# Designing a nanobody against a small, acid-soluble spore protein

The target is an alpha/beta-type small, acid-soluble spore protein from Bacillota.

Target sequence: MSKSSKKAKPPSARDLMKMEIAAELGLAEKVKELGWAGLSAQEAGIIGGKMSQRLRQQGRANSNTRKQG

Starting nanobody, numbered sequentially along the chain: QVQLVESGGGLVQAGGSLRLSCAASGFTSSRRSIYWYRQAPGKEREWVAAIFSKGSVTEYADSVKGRFTISRDNAKNTVYLQMNSLKPEDTAVYYCYVFRGRQYWGQGTQVTVSA

In silico complex, binder last:
Amino acid sequence: MSKSSKKAKPPSARDLMKMEIAAELGLAEKVKELGWAGLSAQEAGIIGGKMSQRLRQQGRANSNTRKQG
Amino acid sequence: QVQLVESGGGLVQAGGSLRLSCAASGFTSSRRSIYWYRQAPGKEREWVAAIFSKGSVTEYADSVKGRFTISRDNAKNTVYLQMNSLKPEDTAVYYCYVFRGRQYWGQGTQVTVSA
């Protein structure tokens, strides 16, 4: 089944954050050329760890805006 | 310290073009990923485009791909959004955004596309 005739889905907020982190590490072009699977386990692990840290920070910030606040 | 100031919005007829600018200060914009978002009345703010740090990697929302182009001028510390083939549904306040330890948003610039 060809997907070339359909509009590509936009990246999710998580996809954007992952690429943002990869770019800060100088890996954005490598990811675009080779895909995420082209990264070493160490590179992928560093990105994953930074993703988790960022998500915890954003979750804490968002909780400050829930109904009780 | 960190500031983002959008400009270039206005009223334009459908099919027309506008170029938005996001002037950055307090940080070197080329070392950060810069995003454009937009918010139409009564709708949630939605992501439009991104230009990622340390290069020219870009991504676009499906609704604007092929019509909008994000770029950066490092000498001016400014990010641009070239909007072509504008449609009434592109009418919104456009914001630039950066994450640098916390969220920073510009004040926004209004884009209105008339039929």

All structures and binding outcomes here are computational predictions, not measurements.

## The CDR1 and CDR2 loops at target Glu20 and Glu24

The binder's Ser53, in CDR2, hydrogen-bonds to the backbone of target Glu24. Would Ser53Ala give a stronger or weaker binder?

Result: Stronger, by prediction, and this becomes the working design. Ala53 rests against target Ala23 and Glu24, and binder Tyr35 gains a hydrogen bond to the backbone of target Leu16. A methyl group may suit this patch of helix better than a hydroxyl.

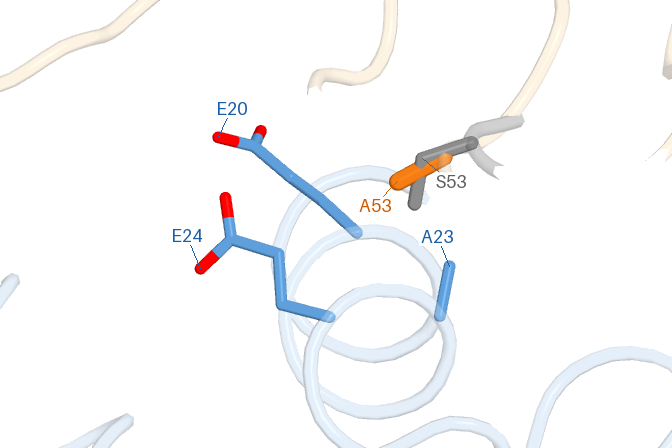
Ser53Ala beside target Glu20, Ala23 and Glu24, with the old side chain gray, the new one orange and target residues blue. Each close-up shows one of several predicted models, with close polar atoms joined by dashes; only those that persist from model to model count as bonds in the text.

Ser33, in CDR1, lies against target Glu20. Would you keep the Ser33Arg variant or drop it?

Result: Drop it; predicted binding suffers greatly. No reliable pose emerges. Although its charge complements glutamate, arginine is probably too long for the space.

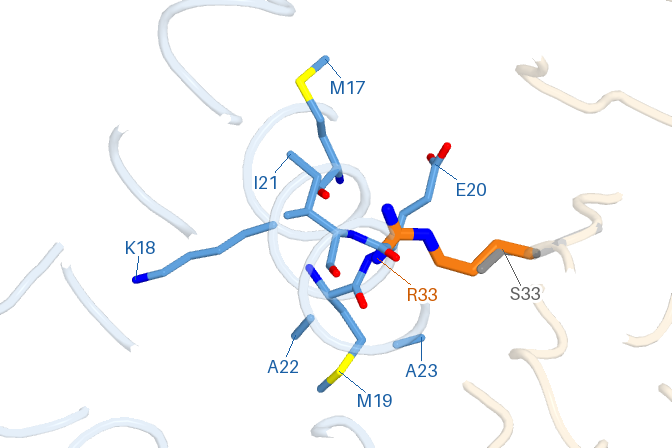
Ser33Arg overlaid on the earlier pose, along target Met17 to Ala23.

Ala53 contacts target Ala23 and Glu24, while Gln103, in CDR3, grazes target Gln58 and Asn62. What would you expect from Ala53Ser with Gln103Glu?

Result: Expect weaker binding. The pose shifts, Ser53 regains its backbone hydrogen bond, and Glu103 brushes only target Gln58. Undoing the helpful alanine plausibly contributes, though Glu103 may too.

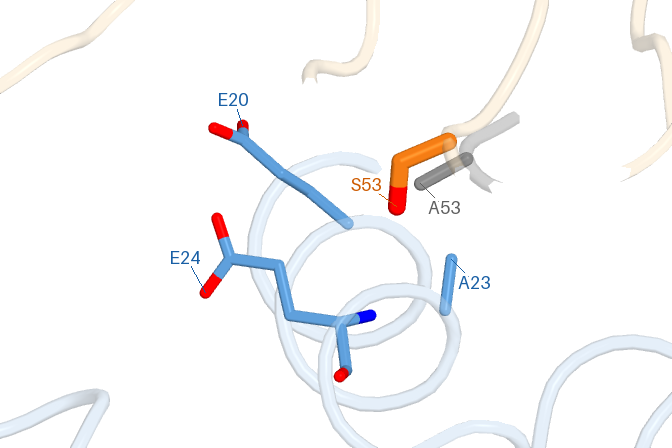
Ala53Ser near target Glu20, Ala23 and Glu24.

Ala53Met enlarges the side chain lying against target Ala23 and Glu24. Is it affinity-enhancing, affinity-reducing or neutral?

Result: Strongly affinity-reducing, as modelled. Met53 also reaches target Glu20, but binder Arg32 loses its salt bridge to target Glu24. The added bulk probably disturbs a close fit.

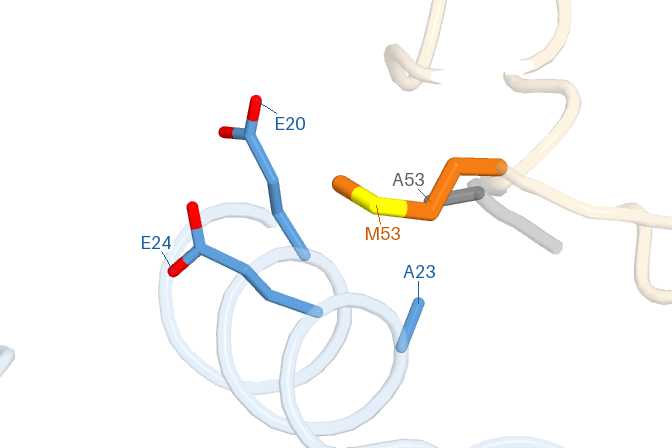
Ala53Met near target Glu20, Ala23 and Glu24.

Would Ser33Tyr, replacing the serine that touches target Glu20, make the binder better?

Result: Probably not; the prediction is far worse. The nanobody cannot be placed with confidence, suggesting too little room for an aromatic ring.

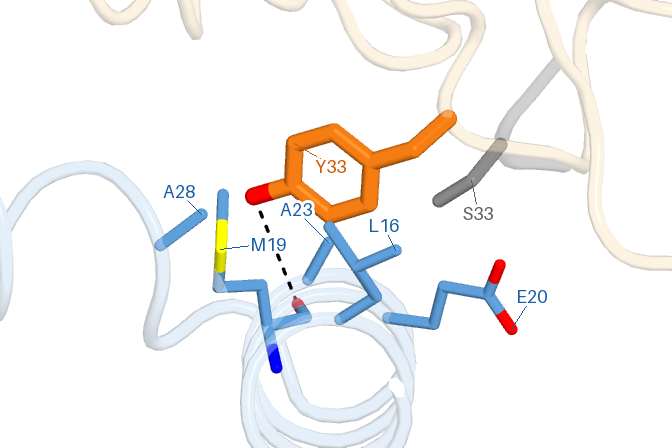
Ser33Tyr among target Leu16, Met19, Glu20 and Ala23.

## CDR3 at target Arg54

The binder's Phe99 leans on target Arg54. Would Phe99His strengthen or weaken binding?

Result: Predicted binding strengthens, and His99 joins the working design. It preserves the packing and adds a hydrogen bond to that arginine. The likely advantage is a flat ring with a nitrogen that can accept a hydrogen bond.

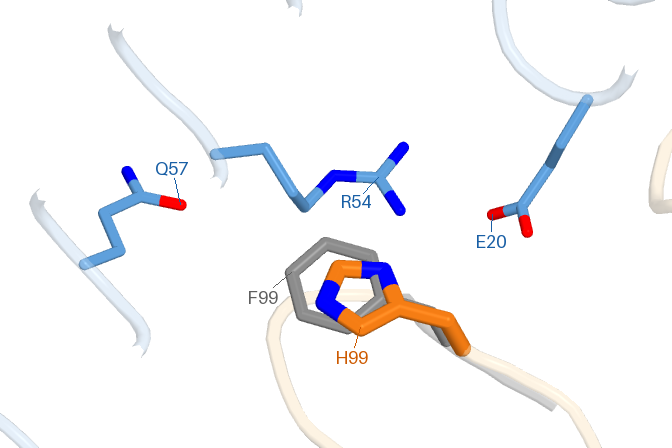
Phe99His with target Glu20, Arg54 and Gln57.

## The target surface from Glu20 to Glu29

Binder Ser33 touches target Glu20, while binder Lys54, in CDR2, rests on target Glu24 and hydrogen-bonds to its backbone. Would you keep Ser33Ala with Lys54His?

Result: Drop the pair; computed binding falls sharply. With no dependable pose and neither mutation tested alone, the cause is unresolved.

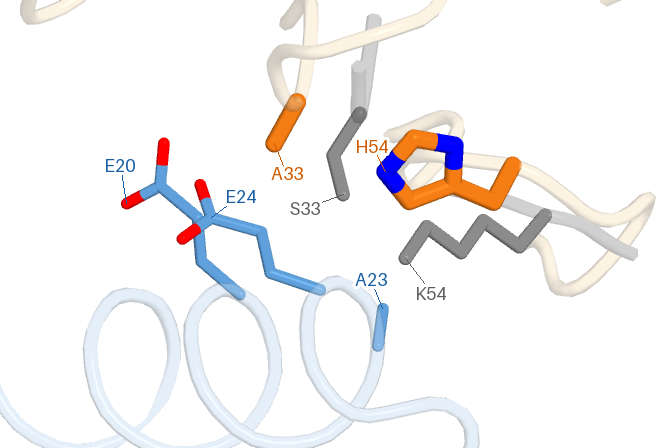
Ser33Ala and Lys54His near target Glu20, Ala23 and Glu24.

What would you expect from Ser33Thr, which adds a methyl group to the side chain touching target Glu20?

Result: Expect stronger binding; the working design takes up Thr33. It still touches Glu20, so the contacts do not explain the gain. Threonine may fill the space more snugly while retaining a hydroxyl.

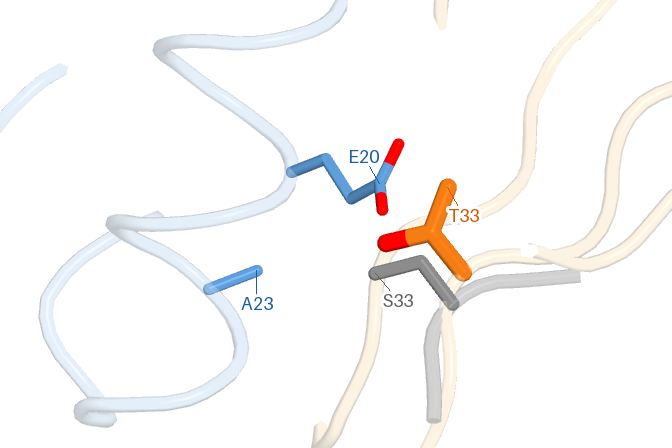
Ser33Thr beside target Glu20 and Ala23.

In CDR2, Gly55 makes no consistent contact and Ser56 only skims target Glu29. How would you classify Gly55Ser with Ser56Thr?

Result: Affinity-enhancing, by prediction, and both are carried forward. Ser55 lies against target Glu29 and the Thr56 backbone hydrogen-bonds to it, while binder Glu59 loses a salt bridge to target Lys32. Closer engagement of Glu29 may outweigh that loss, but neither mutation can be credited alone.

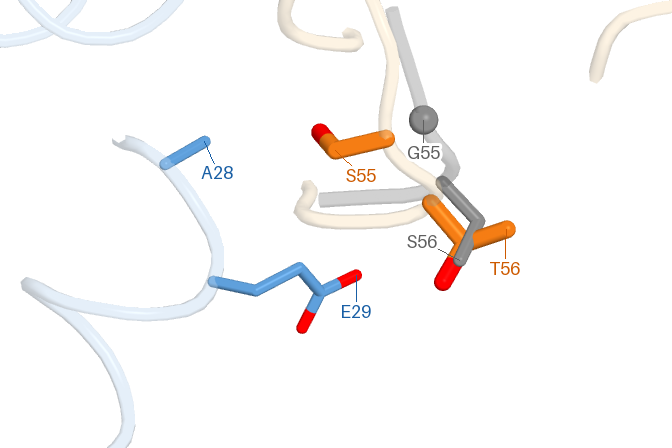
Gly55Ser and Ser56Thr beside target Ala28 and Glu29.

## The binder's aromatic residues and their neighbours

Tyr35, in CDR1, contacts target Leu16 and Glu20, hydrogen-bonding to the latter. Phe52, in CDR2, covers target Met19, Glu20 and Ala23. Would Tyr35Leu with Phe52Thr improve the binder?

Result: Probably not; it looks far worse in the prediction, with no trustworthy pose. Removing both rings likely sacrifices broad packing against the helix, along with the tyrosine's hydrogen bond.

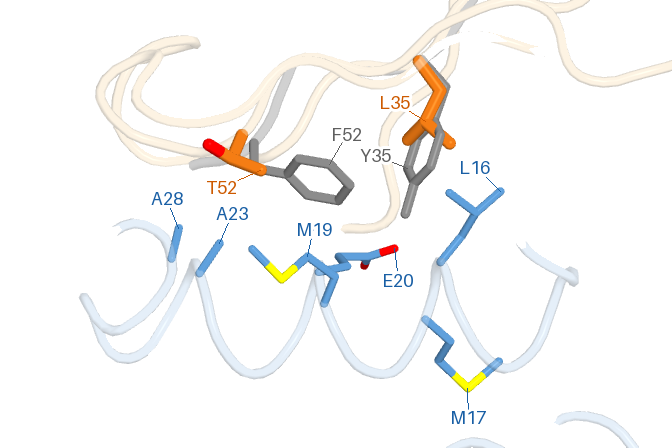
Tyr35Leu and Phe52Thr overlaid on the earlier pose, near target Leu16, Met19, Glu20 and Ala23.

Val57, in CDR2, nestles against target Ala28, Glu29 and Lys32. Would Val57Ile, together with Phe52Gly at target Met19, Glu20 and Ala23, give a stronger or weaker binder?

Result: Much weaker, as computed, and the pose is uncertain. Glycine removes the ring and may loosen the loop, though the larger isoleucine could also contribute.

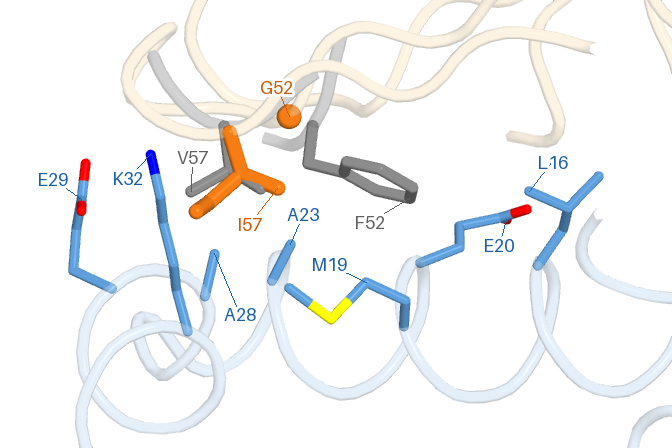
Phe52Gly and Val57Ile overlaid on the earlier pose, near target Met19, Ala23, Ala28 and Lys32.

With Thr33, Ser55, Thr56 and His99 now in the binder, Ala53 still meets target Ala23 and Glu24. Would you keep Ala53Met in this setting?

Result: Drop it; predicted binding again suffers greatly. Met53 touches the same residues, binder Thr56 gains a hydrogen bond to target Glu29, and binder Glu59 regains its salt bridge to target Lys32. These contacts do not explain the decline, but crowding remains plausible.

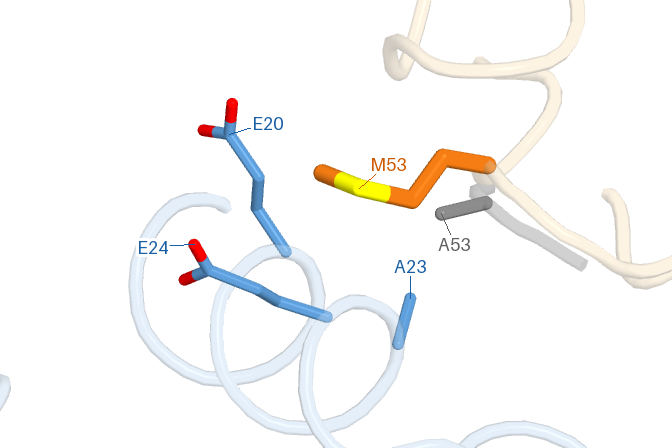
Ala53Met beside target Glu20, Ala23 and Glu24.

What would you expect from Tyr35Pro, which replaces the ring resting on target Leu16 and the hydroxyl bonded to target Glu20?

Result: Expect much weaker binding. Pro35 makes no lasting contact, and binder Phe52 loses touch with target Glu20. Proline cannot match tyrosine's reach and may also distort the backbone.

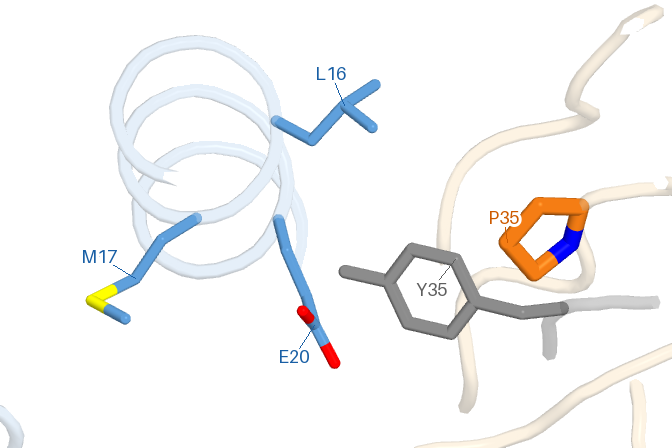
Tyr35Pro near target Leu16, Met17 and Glu20.

The binder's Lys54 hydrogen-bonds to the backbone of target Glu24. Is Lys54Arg affinity-enhancing, affinity-reducing or neutral?

Result: About neutral, as modelled, so the working design retains lysine. Arginine preserves the bond and adds contact with target Gly26. Either long, positive side chain seems to serve.

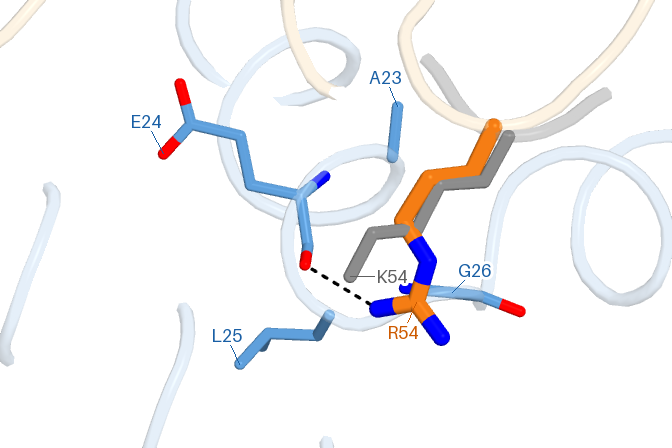
Lys54Arg along target Ala23 to Gly26.

Binder Tyr35 engages target Leu16 and Glu20, and binder Ser55 touches target Glu29. Would Tyr35Ala with Ser55Gly make the binder better?

Result: Probably not; computed binding is far worse, and no clear pose emerges. Both mutations strip away contacting atoms, so either or both may be responsible.

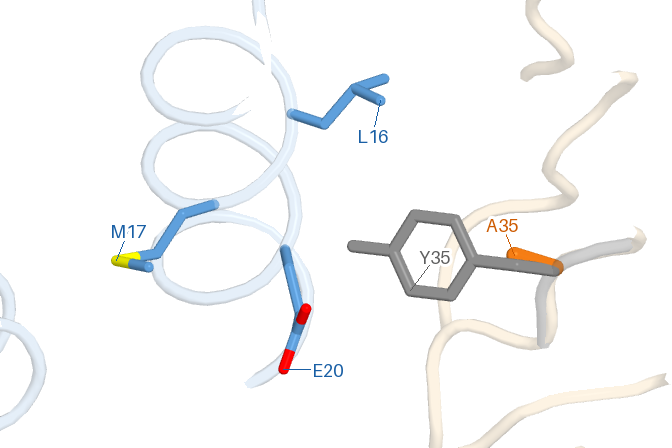
Tyr35Ala overlaid on the earlier pose, near target Leu16, Met17 and Glu20.

Binder Thr33 and Tyr35 both touch target Glu20; the tyrosine also hydrogen-bonds to it and contacts target Leu16. Would Thr33Trp with Tyr35Phe bind more strongly or more weakly?

Result: Far more weakly, by prediction, without a credible pose. Tryptophan probably crowds position 33, and phenylalanine lacks the bonding hydroxyl, but the two effects cannot be separated.

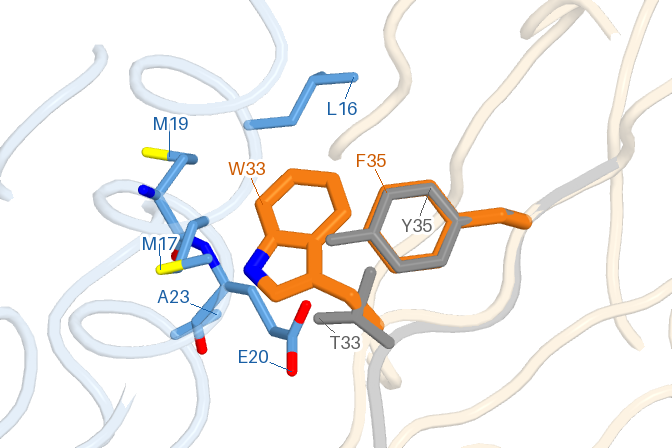
Thr33Trp and Tyr35Phe overlaid on the earlier pose, near target Leu16, Met19 and Glu20.

Thr33Asn swaps the threonine against target Glu20 for another polar residue. Would you keep it?

Result: Drop it; modelled binding suffers badly and the placement is unreliable. Polarity alone appears insufficient, and even a modestly larger amide may fit poorly.

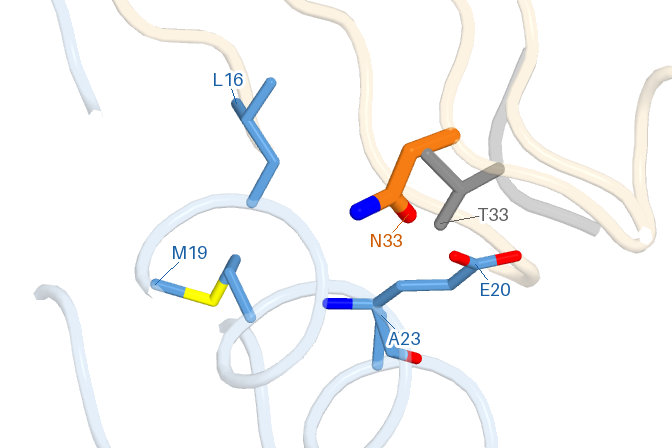
Thr33Asn among target Leu16, Met19, Glu20 and Ala23.

Binder Phe52 covers target Met19, Glu20 and Ala23, while binder Val57 meets target Ala28, Glu29 and Lys32. What would you expect from Phe52Val with Val57Leu?

Result: Expect much weaker binding, with no convincing pose. Both positions stay hydrophobic, which suggests that size and shape matter at one or both.

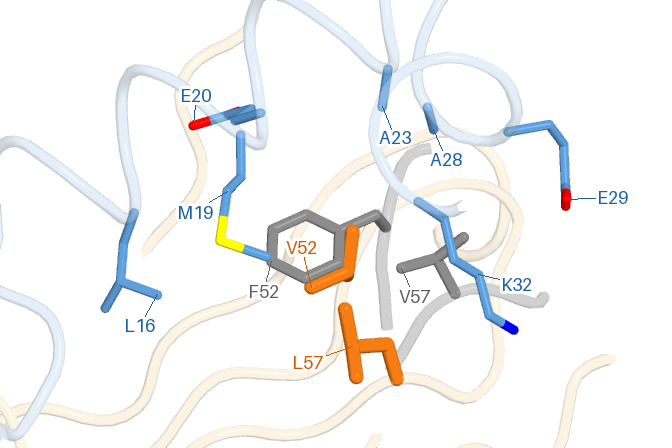
Phe52Val and Val57Leu near target Met19, Ala23, Ala28 and Lys32.

## What the target wants from a binder

The best design carries Ser33Thr, Ser53Ala, Gly55Ser, Ser56Thr and Phe99His, and is predicted to bind far better than the starting nanobody.

Final sequence: QVQLVESGGGLVQAGGSLRLSCAASGFTSSRRTIYWYRQAPGKEREWVAAIFAKSTVTEYADSVKGRFTISRDNAKNTVYLQMNSLKPEDTAVYYCYVHRGRQYWGQGTQVTVSA

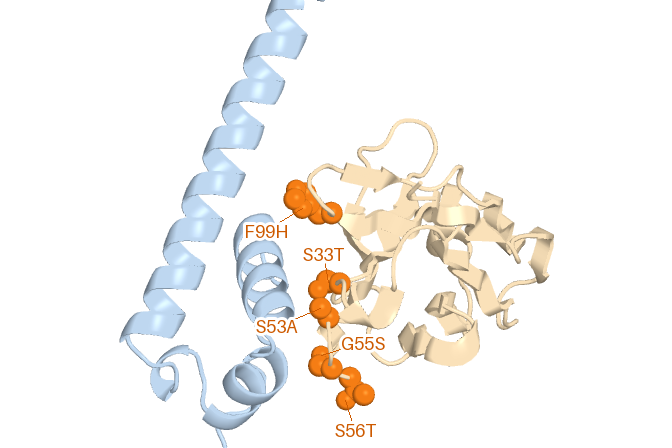
The final complex, with the target pale blue, the binder pale orange and side chains that differ from the start as orange spheres.

The predictions favor a close fit along the target helix from Leu16 to Glu24. On the binder, that means compact side chains at 33 and 53, preferably threonine and alanine respectively, alongside the rings of Tyr35 and Phe52. Tyr35 also hydrogen-bonds to target Glu20, while binder Arg32 forms a salt bridge with target Glu24, whose backbone accepts a bond from lysine or arginine at binder position 54.

Around this core, the models favor binder Ser55 and Thr56 together at target Glu29, and binder His99 at target Arg54. Binder Val57 stays against target Ala28, Glu29 and Lys32. In the framework, Trp47 covers target Pro11 and Leu16, and Asp62 touches target Pro10.

The predictions argue against arginine, tyrosine or asparagine at binder position 33, methionine at 53, and replacing Tyr35 or Phe52, although the evidence for Phe52 comes only from paired mutations. Extra contacts or an opposite charge appear to offer little when the side chain does not fit.